# Side-chain swaps in a minibinder against GreA

The target is transcription elongation factor GreA from Candidatus Dojkabacteria.

Target sequence: MQENSRRKRIIGKIDEIKRQIVDLGTQIEQERNENSEEDSAIRQELLDKREILEQQISELQVSLALTDKAGDLPEGIGKTFTIEMGGHPRDLTVVLPDEANPSKGQISIDSPLAQALIGKAAGDTITVETPVGEQQYKIHDVVLATI

Starting binder sequence: SLFDLTPEDELLMLSPKAMQPFAREALRAAARGESTGAVLRRYRRRYPQLAELMEEFARRVEERRRQ

Folding the sequences together gives this model.
């Protein structure tokens, strides 16, 4: 049930962005018929906006592909890990890439920390490669979060 | 924790994998005394969903360098 809602949200967002790209394409075609330097700058801004929208679709498609299996999600999605970081506990919930919000404790499954947490249990110590070398974190708890 | 991970590296460990190219380029620019703003503008346009994370990363790099 919840997984079908995620797929519908992602598909709906992709459809919305596709409509925006179509509308933008119409505006770009109108600017092509004008040959001023001001219109050239406007056209470039429209092209840049289209590129941004296309990248948003690409990321949503990655998330959609992760939900595209019959009822299966990648291991770790929806789990909240309590780990010791920076001298205090933090709750981190593993989510799909398009759902990530690290400031609220929602980390993408493809983040370095999430990748190290997958398959681990309370009491485990994980090792994560960082720019300053390997770092170790202890898992205090793992619970299934309602997403 | 007893490790001395910088605030910006800590954010990077929590961020989507797509942050890594931006973060590496931003750190290299800062190490050379160059502006992180140009790197931020380029990547923010390419990955608008990551803009807030990229802005926060750049802010932490600049704040740490002032200390």
């Amino acid at each position: 049930m919840q997984e079908n809602s995620r797929r519908k949200r992602i598909i709906g967002k992709i459809d919305e962005i596709k409509r925006q790209i179509v509308d933008l394409g119409t505006q770009i075609e109108q600017e092509r018929n004008e040959n001023s330097e001001e219109d050239s700058a406007i056209r470039q801004e429209l092209l840049d906006k289209r590129e941004i929208l296309e990248q948003q679709i690409s990321e949503l498609q990655v998330s959609l592909a992760l939900t595209d299996k019959a009822g299966d999600l990648p291991e770790g999605i929806g789990k909240t890990f309590t780990i010791e970081m920076g001298g205090h506990p933090r709750d981190l919930t593993v989510v799909l890439p398009d759902e990530a919000n690290p400031s609220k404790g929602q980390i993408s499954i493809d983040s370095p920390l999430a990748q190290a947490l997958i398959g681990k249990a309370a009491g485990d110590t994980i090792t994560v490669e960082t720019p300053v070398g390997e770092q170790q974190y202890k898992i205090h708890d793992v619970v299934l979060a309602t997403i | 924790s007893l490790f001395d991970l910088t605030p910006e590296d800590e954010l990077l460990m929590l961020s989507p994998k797509a942050m890594q190219p931006f973060a590496r380029e931003a750190l290299r620019a800062a190490a050379r005394g160059e502006s992180t703003g140009a790197v931020l503008r380029r990547y923010r346009r390419r990955y608008p969903q990551l803009a807030e994370l990229m802005e926060e990363f750049a802010r932490r790099v600049e704040e740490r360098r002032r200390q």

Every structure and every effect on binding described here is a computational prediction, not a measurement.

## The first two helices and their partners

The first design makes the swap K17Y in the starting binder, and its predicted affinity trails that of the start. K17, in helix 2, makes a backbone hydrogen bond to target D110, whereas the tyrosine variant cannot be placed reliably on the target. A backbone bond alone does not explain this, but a positive lysine may suit the acidic neighbor better than a bulky ring does.

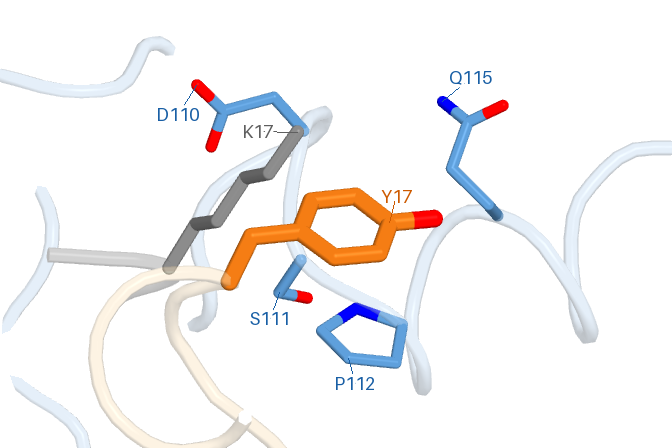
K17Y near target D110, S111, P112 and Q115, with the old side chain gray, the new one orange and target residues blue. In every panel, a dashed line is a polar contact in that particular model; the text follows the consensus of the predictions, so the two can differ.

Predicted affinity following M13E + K17I turns out lower. M13, in helix 1, rests against target P112, V128 and T130, and its backbone hydrogen-bonds to that of target L113. The variant has no dependable binding mode. A charge on this largely nonpolar patch is a plausible cause, although losing K17 could also be responsible.

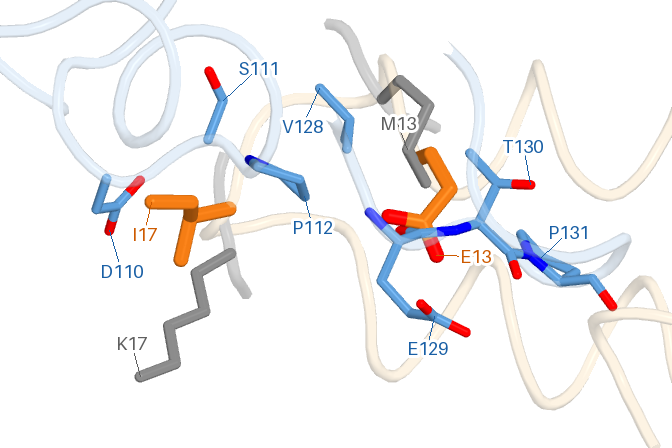
M13E + K17I laid onto the earlier pose, near target D110, P112, V128 and T130.

In comparison to the running best, the binder carrying E10L shows essentially no change in predicted affinity. E10, in helix 1, touches target M85 and forms a salt bridge with target R90. Leucine finds no lasting partner, but the binder adopts a different pose, which may offset the loss. The swap is not kept.

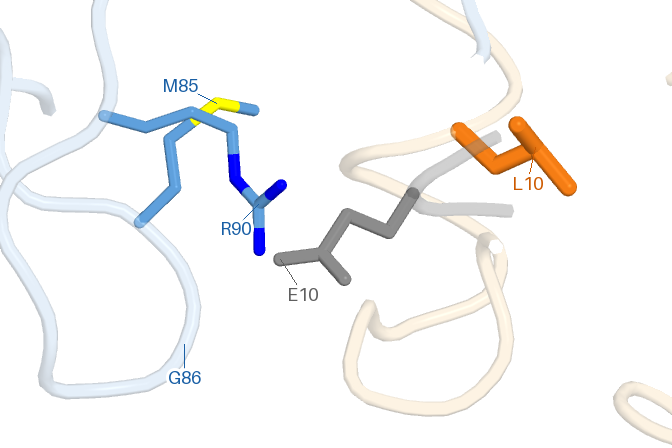
E10L beside target M85, G86 and R90.

For E10K + K17N, the prediction is a probable loss in affinity. The former swap puts a positive charge where E10 pairs with target R90, and the latter removes the lysine beside target D110. No clear pose emerges, and poorer charge matching at either site could be the reason.

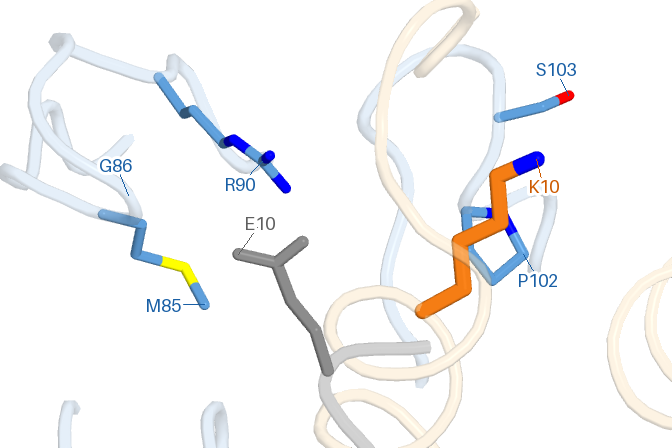
E10K laid onto the earlier pose, near target M85, G86 and R90.

If M13A + Q20L is made, the binder is expected to bind worse. Alanine lacks the reach that takes M13 to target V128 and T130, while Q20, in helix 2, only grazes target P112. The variant's placement is uncertain. Lost methionine packing seems the likelier cause, but the swaps are not tested separately.

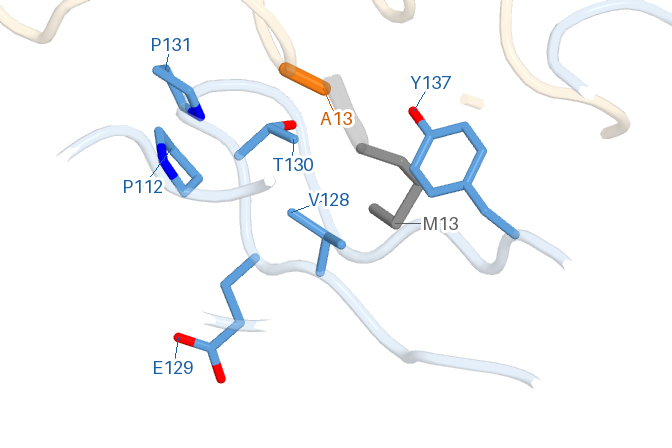
M13A near target P112, V128 and T130.

The computed affinity conferred by L14N + Q49G trails that of the running best. L14, in helix 1, nestles against target M85, L92 and I107, and Q49, in helix 4, hydrogen-bonds to target E59. No convincing complex is predicted for the variant. Polar asparagine may fit the hydrophobic cluster poorly, while glycine removes a hydrogen-bonding side chain and can loosen a helix. The start remains the running best.

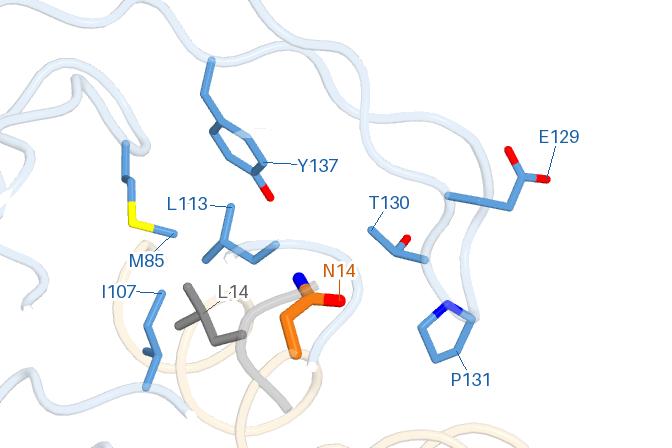
L14N near target M85, I107 and L113.

## The loop after helix 1 and the surrounding contacts

Modelled affinity following S15M turns out far higher. In the loop between helices 1 and 2, serine brushes target P102, S111 and P112, and methionine likewise only skims S111 and P112. The pose shifts, however: binder R46 now lies against target I52 and makes a backbone hydrogen bond to target Q56, while binder Y47 meets target E59. The benefit therefore appears indirect, arising from how the binder is seated. S15M is carried forward.

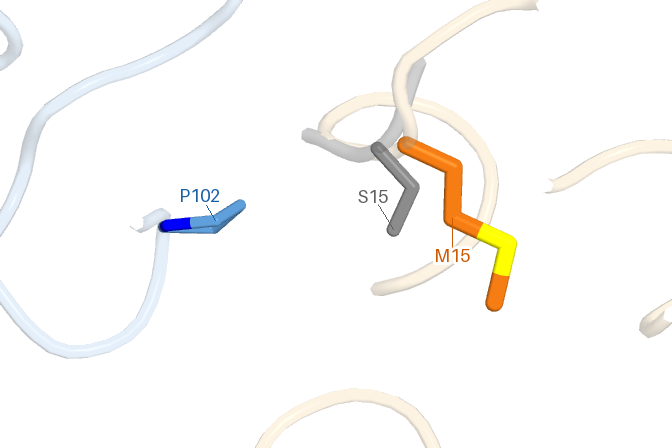
S15M with target P102.

Compared with this running best, the binder carrying M13Y + K17Y shows a large loss of predicted affinity. M13 now contacts target V128, T130 and Y137, and K17 sits against target D110. With both replaced, the binder has no well-defined position. A rigid ring may fit poorly where methionine can flex, though K17Y is already unfavorable alone in the starting binder.

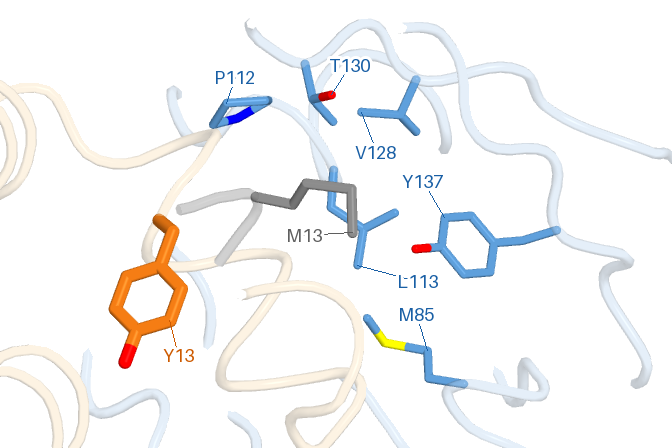
M13Y laid onto the earlier pose, among target L113, V128, T130 and Y137.

The prediction for L2E + R46A is a probable gain in affinity. Near the binder's N terminus, L2 has no stable partner, and E2 only grazes target R90 and S103. In helix 3, A46 keeps the backbone bond to target Q56 and rests against that residue instead of target I52. Binder R42 and Y43 take up I52, with R42 also reaching target D48, while binder P16, R45 and Y47 lose packing contacts. A smaller side chain may let helix 3 settle more favorably, but neither swap is isolated. Both are carried forward.

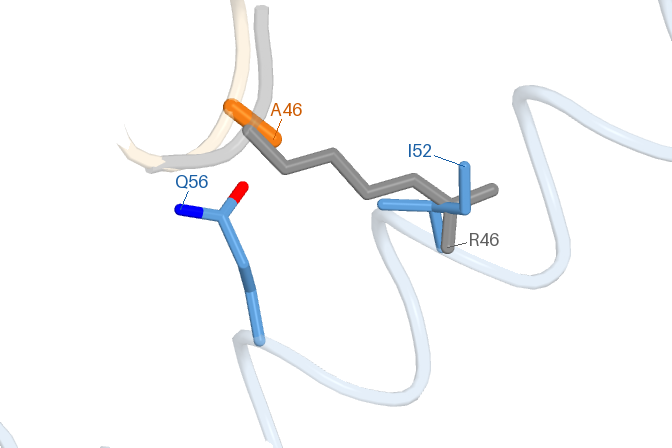
R46A near target I52 and Q56, with the old binder laid onto the new pose.

If M15S is made, the binder is predicted to bind worse. The restored serine, like methionine, makes only glancing contact with target S111 and P112. The pose moves again, and although binder L5 and P16 gain contacts, L12 leaves target P131 and R42 leaves target D48 and I52. This supports the inference that position 15 influences distant parts of the interface.

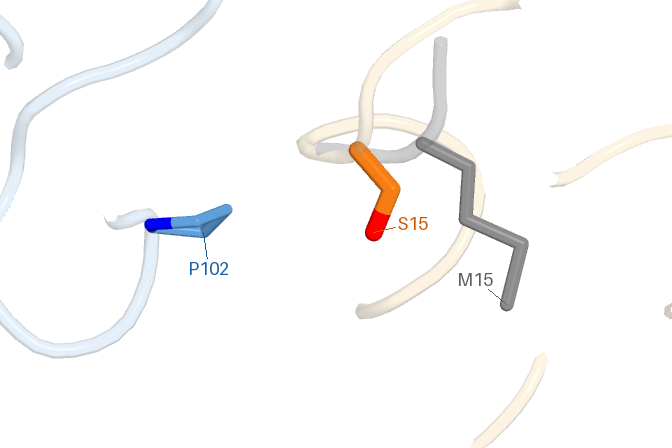
M15S with target P102, the old binder laid onto the new pose.

The modelled affinity conferred by M15N falls far below that of the running best. Methionine's light contact with target S111 and P112 gives way to a complex with no reliable arrangement. Such slight contacts do not explain so large an effect, but serine and asparagine are both short and polar, suggesting that this loop benefits from a longer, nonpolar side chain.

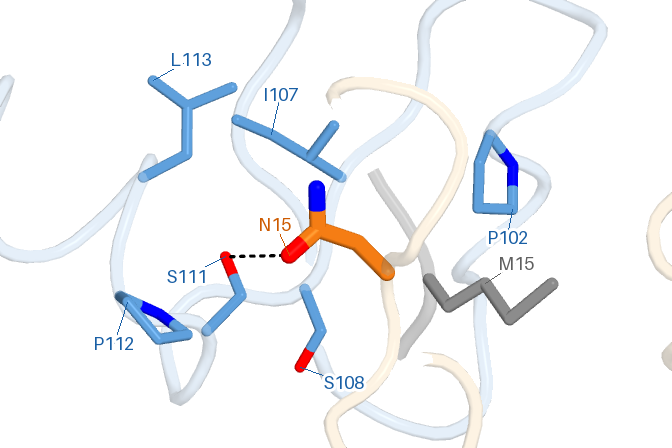
M15N near target P102, S111 and P112.

Computed affinity following M15S + A46R turns out lower. S15 again only brushes the target, while R46 forms a salt bridge with target E51 in place of alanine's contacts with target Q56. As with M15S alone, the pose shifts and binder L12 and R42 lose their packing. The new salt bridge apparently cannot compensate, so M15 and A46 stay.

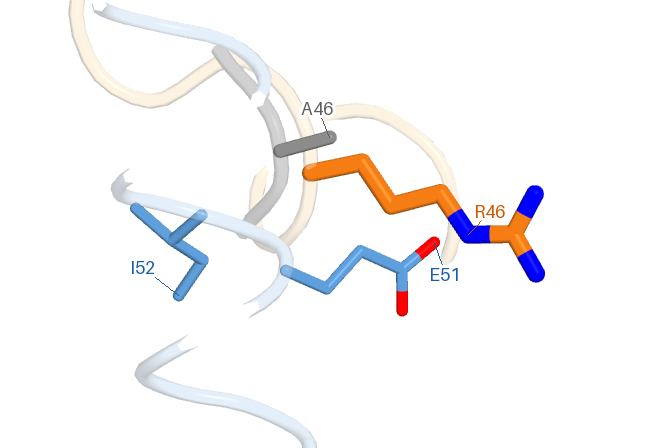
A46R near target E51 and I52, with the old binder laid onto the new pose.

## The N-terminal loop and the face of helix 1

In comparison to the running best, the binder carrying T6W + L14I shows a gain in predicted affinity. In the N-terminal loop, T6 hydrogen-bonds to target R90, whereas tryptophan lies against both R90 and target M85. Binder position 14 moves its packing from target M85 and L92 to target I107. Binder P7 also gains contact with target G86, and binder P21 with target Q55. The broad ring and the branched isoleucine may cover this surface better together, though their separate contributions are unknown. Both are carried forward.

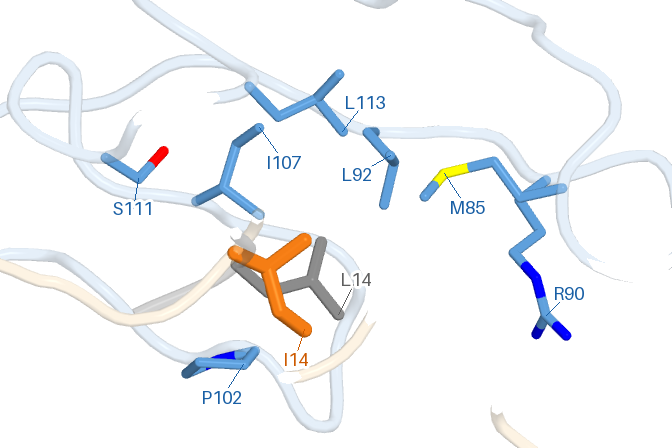
L14I among target M85, L92 and I107.

For W6S + E10L, the prediction points to a large loss in affinity. Serine gives up tryptophan's packing against target M85 and R90. Leucine still touches M85 but cannot reproduce the hydrogen bonds from E10 to target Y137 and the backbone of target G86. Binder F3 and P7 also lose contacts, and binder R45 approaches the similarly charged target K49. Both swaps may contribute.

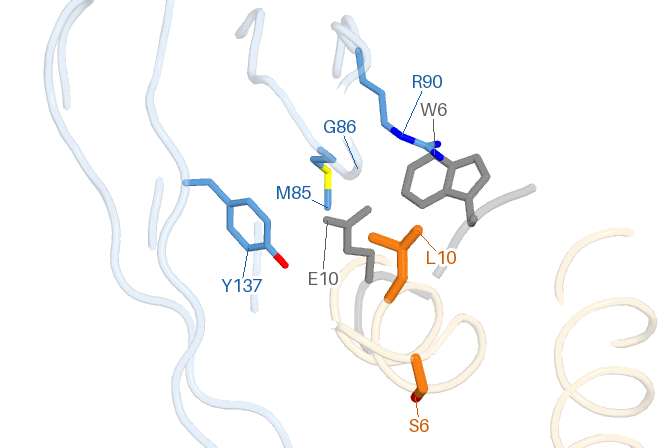
W6S + E10L near target M85, G86, R90 and Y137.

If E10S is made alone, the binder is expected to bind worse. Serine scarcely reaches target M85 and loses the bonds to target G86 and Y137, although binder W6 gains contact with target L92. Glutamate thus seems to matter more here than in the starting binder, where it lacks those bonds and leucine is tolerated.

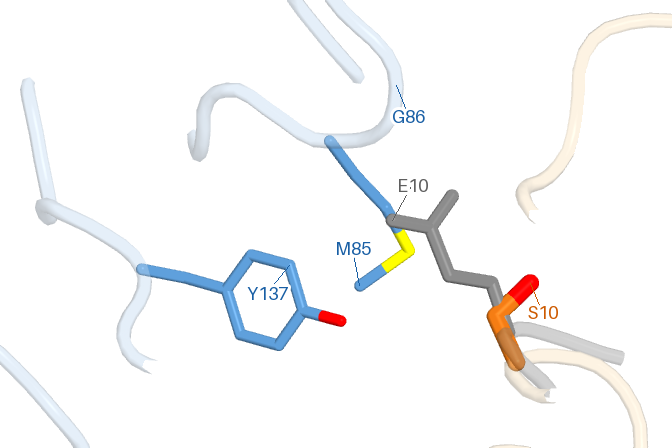
E10S beside target M85, G86 and Y137.

The predicted affinity conferred by E10D + Y47H trails that of the running best. Aspartate preserves the charge and the contacts with target M85 and Y137, but misses the backbone of target G86, probably because it is shorter. In the loop after helix 3, Y47 leans on target Q56 and hydrogen-bonds to target E59, whereas histidine only grazes E59. Either loss could account for the result.

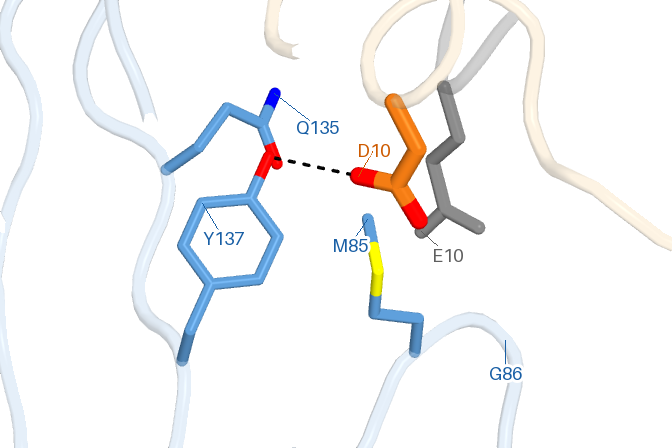
E10D near target M85, G86, Q135 and Y137.

Modelled affinity following M13R + E52A turns out far lower. Arginine retains methionine's contacts and even adds a hydrogen bond to target Y137, while alanine in helix 4 loses the bond from E52 to target S103. Elsewhere, binder P7 and E10 let go of target G86, binder L12 leaves target P131, and binder R45 nears the positive target K49. Accommodating a charge at position 13 may disturb its neighbors, but E52A could also drive the decline.

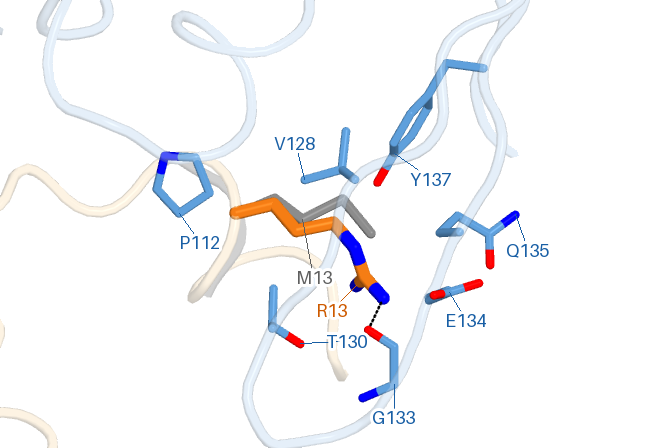
M13R among target V128, T130, Q135 and Y137.

Against the running best, the binder carrying E10W + A46S shows a large loss of computed affinity. Tryptophan contacts target I83, M85, L113 and Y137 and keeps a hydrogen bond to Y137, but not to target G86. Binder position 46 trades its backbone bond to target Q56 for bonding and packing with target Q55. Binder M13 also loses target T130 and Q135, so the ring may gain its contacts at a neighbor's expense, though the effect of A46S cannot be separated.

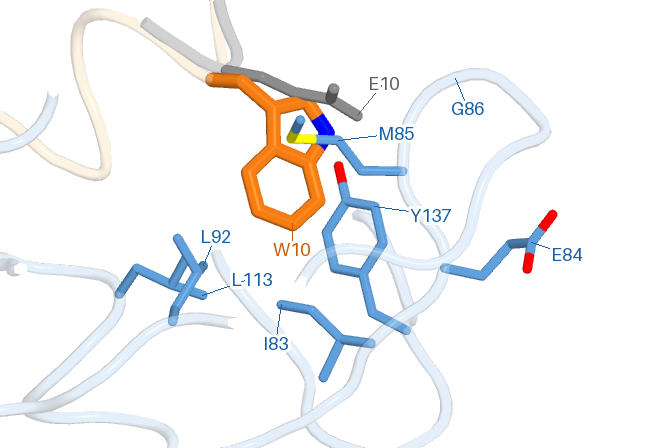
E10W among target I83, M85, G86, L113 and Y137.

For M13L, the prediction is probably no real difference in affinity. Leucine preserves the backbone bond to target L113 and the packing against target V128, T130 and Y137, giving up only target Q135. A similarly sized aliphatic side chain appears sufficient here. The running best keeps M13.

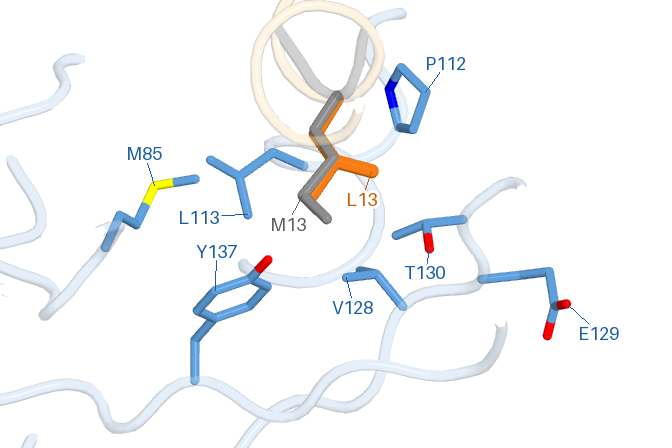
M13L among target L113, V128, T130 and Y137.

## The whole interface

The best design overall carries L2E + T6W + L14I + S15M + R46A. It is predicted to bind far better than the start, and its interface is modelled with confidence.

Final binder sequence: SEFDLWPEDELLMIMPKAMQPFAREALRAAARGESTGAVLRRYRRAYPQLAELMEEFARRVEERRRQ

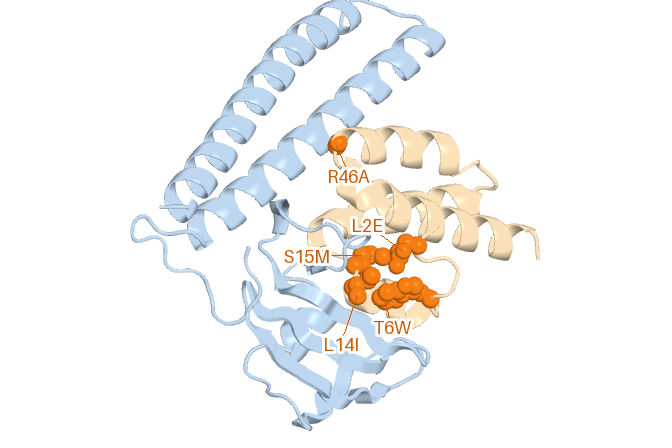
The final complex, with the target pale blue, the binder pale orange and side chains that differ from the start shown as orange spheres.

The predictions favor nonpolar packing around helix 1, supported by well-placed polar groups. Binder position 13 suits methionine or leucine against target V128, T130 and Y137. Binder W6 and I14, favored as a pair, cover target M85, R90 and I107. In this pose, glutamate at position 10 has the reach to bond with both target G86 and Y137, and lysine is preferred at 17 beside target D110. Methionine at 15 gives the clearest individual benefit despite little direct contact, apparently by influencing the pose.

Further along the binder, R42, Y43, A46 and Y47 engage the target's helical surface from E45 to E59. The favored arrangement has arginine near the target's acidic E45 and D48, tyrosines against target I52 and Q56, and a small alanine at 46, whose benefit is seen only alongside L2E. Binder F3, L50 and L53 gather around target P102, although no swap tests them.

The predictions argue against short polar residues at binder position 15, tyrosine at 17 and serine at 10. Less directly, because the evidence comes from paired swaps, they discourage charged, tiny or aromatic residues at 13, asparagine at 14 and serine at 6. They also suggest that a new local contact is a poor trade when packing elsewhere is lost with it.